A phenylalanine, standing just after a run of alanines, was the landmark of this site on the CipC-like antibiotic response protein from Sordariomycetes. Around it lay a mostly helical surface, part hydrophobic and part charged.

The target sequence: MFGFGEAKDARDEVYDGQPHESKLSHELLGSAAAFEGMRLWEQNQRKEGKAVDHGLAKEMLAAAAAFEVDKLVETKGLDFVDREKAKHHAKKQAEELYDQQYGGKSEFHPDHDSPQEFSSY

The starting design, a 71-residue minibinder: SDEERRAEIRALRAKLASLSRSQAEIERVYRRLERDGGPEGNRNNFEMFEERLRTTLQKMRAARARLRRLQ

The binder's first helix ran along target residues including Glu59, Arg83, Glu84 and Lys87, while its second lay against Asn44, Met60 and that phenylalanine, Phe67. Nobody measured binding here; every structure and outcome came from computational prediction. Each design was made from the best one so far, the baseline, and compared with it.

For the K59T variant, the predicted binding affinity improved. Lys59, on the binder's second helix, had rested against target Glu74 without forming a salt bridge, and the shorter threonine kept that contact. Binder Leu19 also settled against target Asp70, so removing a long, flexible side chain may have allowed a closer fit. K59T became the baseline.

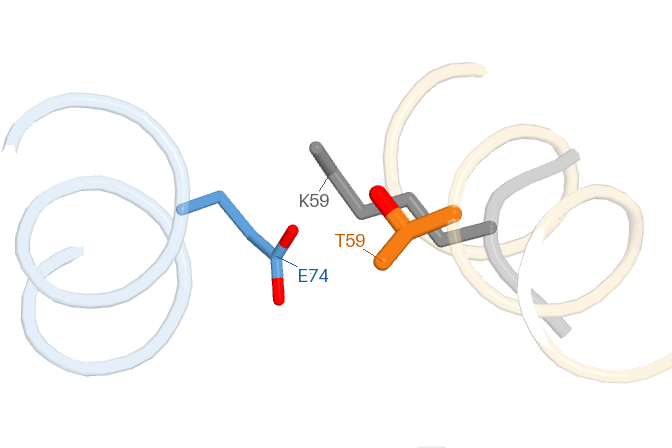
K59T beside target Glu74, with the old side chain in gray, the new one in orange and the target in blue. The close-ups each come from a single predicted structure, whose polar contacts are dashed; a bond that most other predictions lack is treated as absent in the text.

For D36P+M48Y, the prediction was parity with the baseline. Proline removed binder Asp36 from beside the like-charged target Asp53. Binder Met48 had touched target Asn44, and tyrosine also reached Leu40 and Trp41, hydrogen bonding to the tryptophan's backbone. Losses elsewhere, including binder Arg32's salt bridge to target Asp53, may have offset this, and neither mutation was kept.

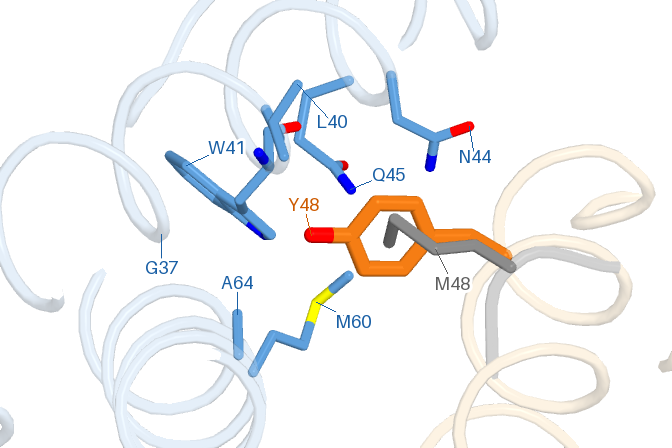
M48Y among target residues including Leu40, Trp41 and Asn44.

K15E+S18E appeared to impair predicted binding severely. On the binder's first helix, Lys15 had formed a salt bridge with target Glu74, and Ser18 had hydrogen bonded to target Glu84 and Lys87. Glu15 found no lasting partner, while Glu18 paired with Lys87 but brought its negative charge close to Glu84. That repulsion and the lost hydrogen bonds were plausible causes, though the mutations' effects could not be separated.

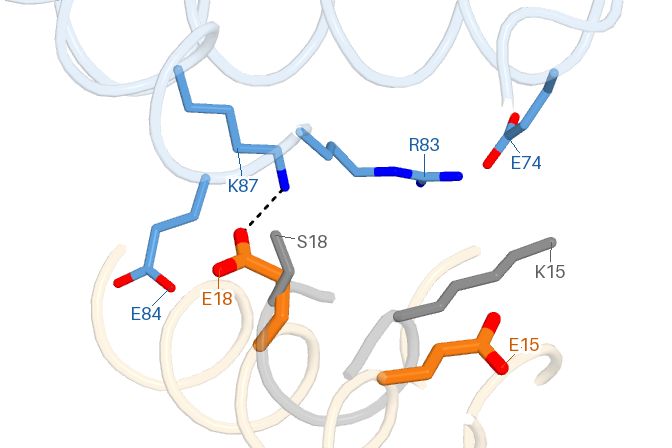
K15E+S18E with target Glu74, Arg83, Glu84 and Lys87.

With G41E, the computed affinity held steady. This binder loop position kept its backbone hydrogen bond to target Lys50 and added a salt bridge to the same lysine, while binder Asn44 stopped packing against target Glu48. Exposed salt bridges often yield little because water competes for both charges, which may have applied here. Gly41 stayed.

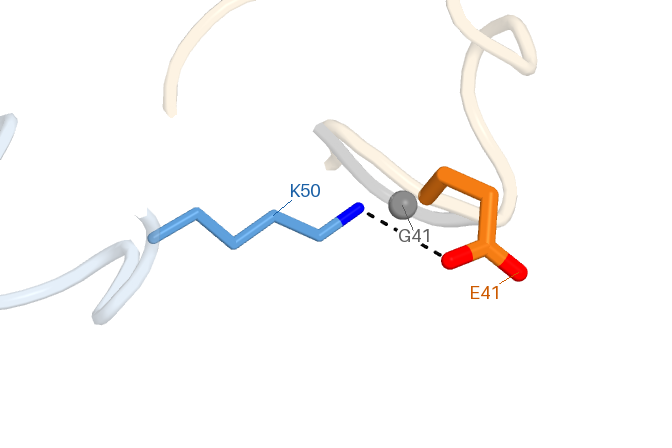
G41E beside target Lys50.

When binding was modelled for K15T+M48A, the result was a tie with the baseline. Binder Thr15 gave up the salt bridge to target Glu74 and only grazed Arg83, while binder Ala48 hardly reached target Asn44. Neither mutation was adopted, but the tie suggested that both original side chains were dispensable.

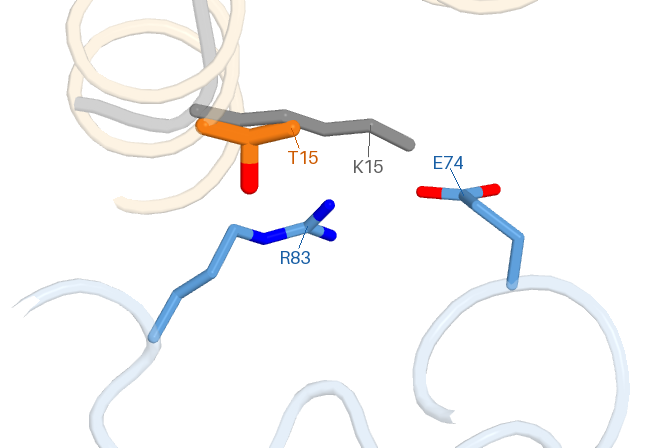
K15T with target Glu74 and Arg83.

V29K appeared to weaken predicted binding drastically. Val29, on the binder's first helix, had nestled against target Glu59 and Met60. A lysine might seem a natural partner for that glutamate, but the mutant could not be placed reliably on the target, so its contacts were unknown. One reading was that a long, charged side chain could not fit where compact, hydrophobic valine had.

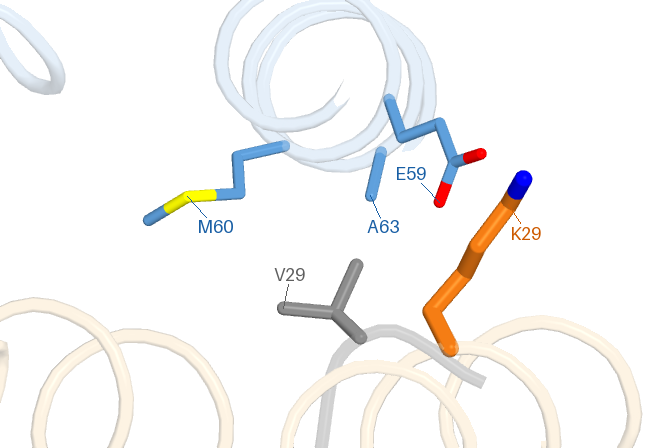
V29K with target Glu59, Met60 and Ala63.

For S18W+D36Q, the expected affinity declined sharply. Binder Trp18 lay against target Asp70 and Arg83, but serine's hydrogen bonds to Glu84 and Lys87 vanished, and binder Leu19 left Asp70. Binder Gln36 traded a like-charge encounter with target Asp53 for contact with Leu56. Since an earlier design had tolerated losing Asp36, the bulky tryptophan was the likelier cause.

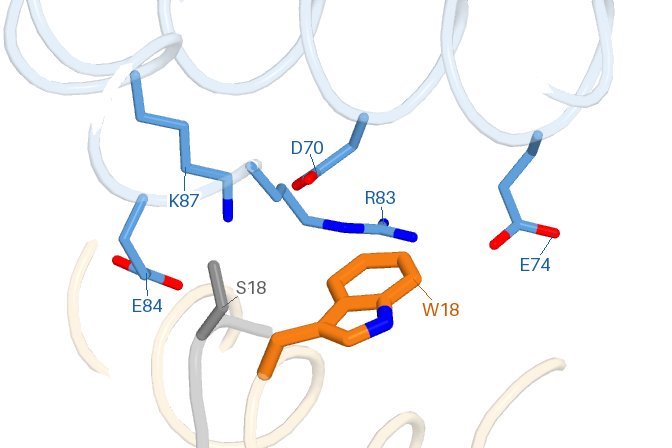
S18W among target residues including Asp70, Arg83, Glu84 and Lys87.

Predicted binding for D36A+N45D came out level with the baseline. Binder Ala36 shed the negative charge near target Asp53. On the second helix, Asp45 preserved asparagine's hydrogen bonds to target Asn44 and Gln45 but put a new negative charge beside Glu48. One repulsion may simply have replaced another, and the baseline still carried only K59T.

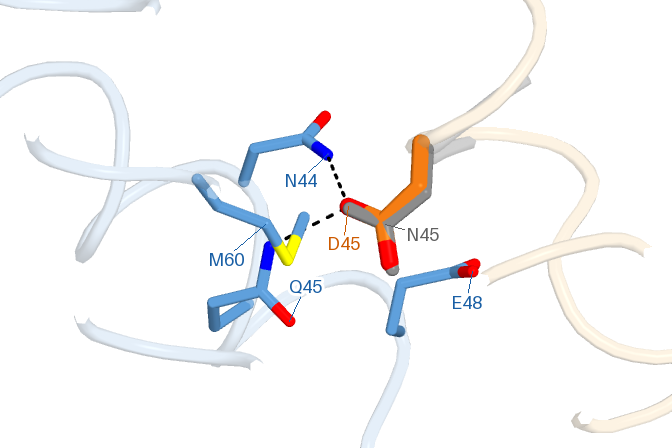
N45D with target Asn44, Gln45, Glu48 and Met60.

R43P+R52K appeared to improve binding in the prediction. Binder Pro43 lost arginine's backbone hydrogen bond to target Glu48, and Lys52 lay against target Ala64 and Phe67 as Arg52 had. Nearby, binder Asn42 gained a hydrogen bond to target Lys50, and binder Met48 reached target Trp41. Proline may have steadied the start of the second helix, but neither mutation was tested alone. Both joined K59T in the new baseline.

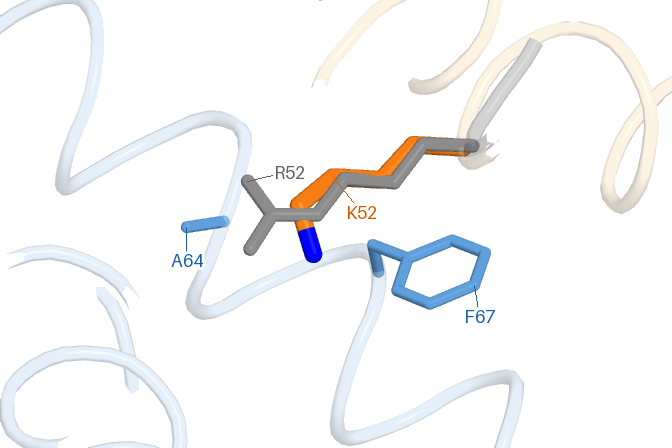
R52K with target Ala64 and Phe67.

For the E25L+K52P variant, the modelled affinity was essentially unchanged. Binder Leu25 exchanged a salt bridge with target Lys91 for hydrophobic contact with Ala63. Binder Pro52 kept target Phe67 but lost Ala64, while binder Phe49 spread onto Ala63 and Ala64. The new packing may have balanced the lost charge pair and the usual cost of proline within a helix. The pair was not carried forward.

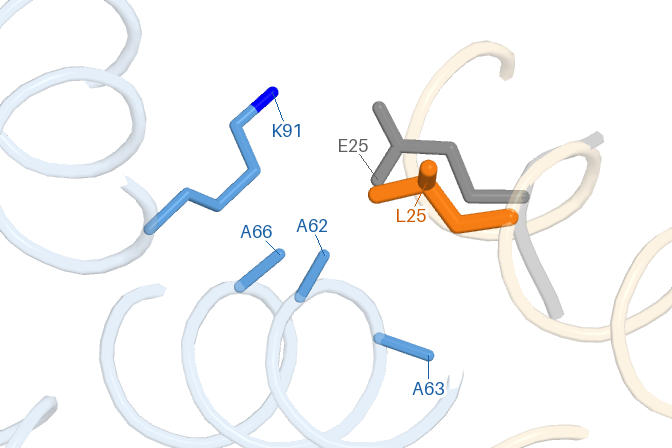
E25L with target Ala62, Ala63, Ala66 and Lys91.

Binding was next computed for M48L, and the result matched the baseline. The branched leucine still touched target Asn44 but no longer reached Trp41. Methionine stayed, although its contact with the tryptophan seemed to contribute little.

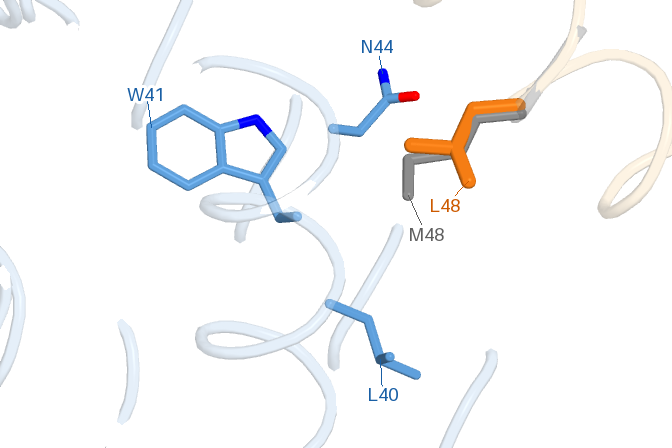
M48L with target Leu40, Trp41 and Asn44.

L19N+F49L appeared to impair predicted binding. Binder Leu19 had packed against target Asp70, whereas the polar asparagine only brushed Asp70, Arg83 and Lys87. Binder Phe49 had leaned on target Met60, and the smaller leucine made no consistent contact. Each helix thus lost a hydrophobic point of support, and either loss could have explained the decline.

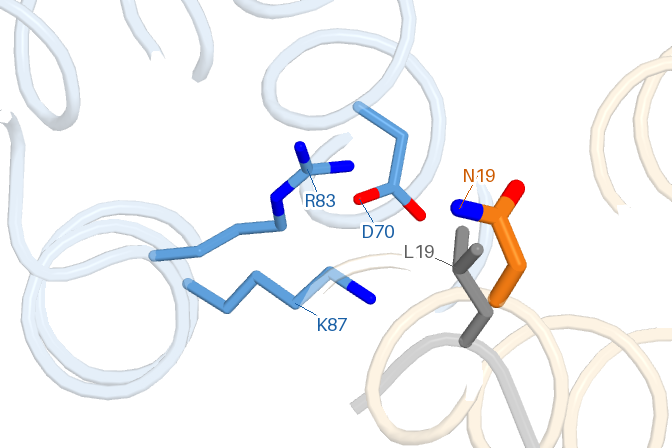
L19N with target Asp70, Arg83 and Lys87.

With N44H, the predicted affinity stayed about the same. The binder's new histidine retained backbone hydrogen bonds to target Asn44 and Glu48 and still rested on Lys47 and Glu48. Asparagine's additional hydrogen bond to Glu48 disappeared at little apparent cost, and the baseline stood.

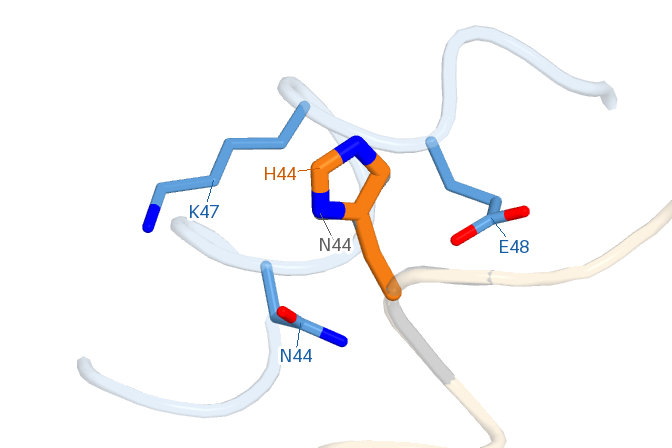
Binder mutation N44H with target Asn44, Lys47 and Glu48.

For R21N+M48L, modelled binding was on a par with the baseline. Shortening binder Arg21 broke its salt bridge to target Glu84, and binder Leu48 again fell short of target Trp41. Binder Glu25 picked up contact with target Ala63, which may have compensated, or the lost contacts may have mattered little. Neither mutation was retained.

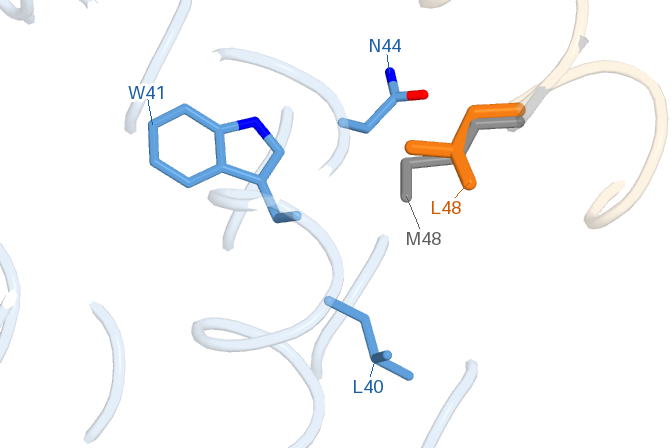
M48L, from R21N+M48L, with target Leu40, Trp41 and Asn44.

K15E+S18N appeared to reduce predicted binding. Binder Glu15 formed a salt bridge with target Arg83 but sat near the like-charged Glu74. Binder Asn18 still hydrogen bonded to target Glu84 and Lys87, yet lost serine's packing against Glu84 and its backbone hydrogen bond to Lys87. That partial mimicry of serine might explain why the loss was milder than with K15E+S18E.

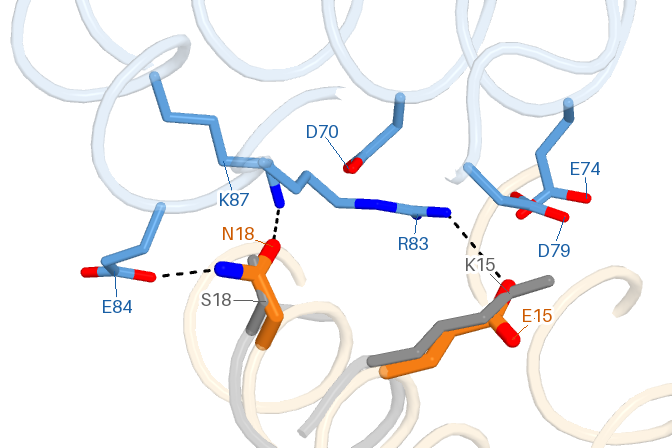
K15E+S18N among target residues including Glu74, Arg83, Glu84 and Lys87.

For R21N alone, the computed affinity held steady. Binder Asn21 scarcely reached target Glu84, and binder Asn45 slipped off target Met60. This supported the inference that Arg21's salt bridge was optional, and the baseline did not change.

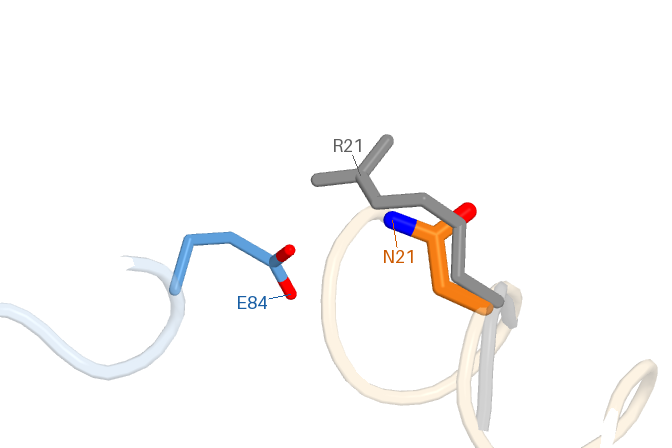
R21N beside target Glu84.

The best design overall was R43P+R52K+K59T, which was predicted to bind far better than the starting design, with a confidently modelled interface.

Its sequence: SDEERRAEIRALRAKLASLSRSQAEIERVYRRLERDGGPEGNPNNFEMFEEKLRTTLQTMRAARARLRRLQ

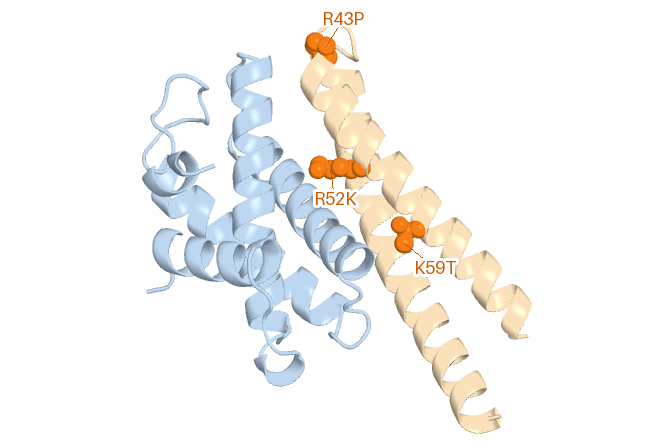
The final complex, with the target in pale blue, the binder in pale orange and the side chains of R43P, R52K and K59T as orange spheres.

On the binder's first helix, the predictions favored a compact hydrophobic residue at 29, against target Glu59 and Met60, and a small polar serine at 18, hydrogen bonding to target Glu84 and Lys87. They also favored keeping binder Leu19 against target Asp70 and an aromatic Phe49 against target Met60. Of these positions, only 29 was changed alone, so the case for the others rested on paired mutations. On the second helix, the preferred residues were a short threonine at 59, beside target Glu74, and Pro43 together with Lys52, the lysine lying against target Ala64 and Phe67.

Binder positions 21, 36, 41, 44 and 48 tolerated change, and adding or removing a salt bridge often made little predicted difference. The changes to avoid were lysine at 29, larger residues at 18 (tried alongside Glu15 or Gln36), and the joint loss of Leu19 and Phe49. For all the charge on this target, the predictions favored a close fit over extra charge pairs.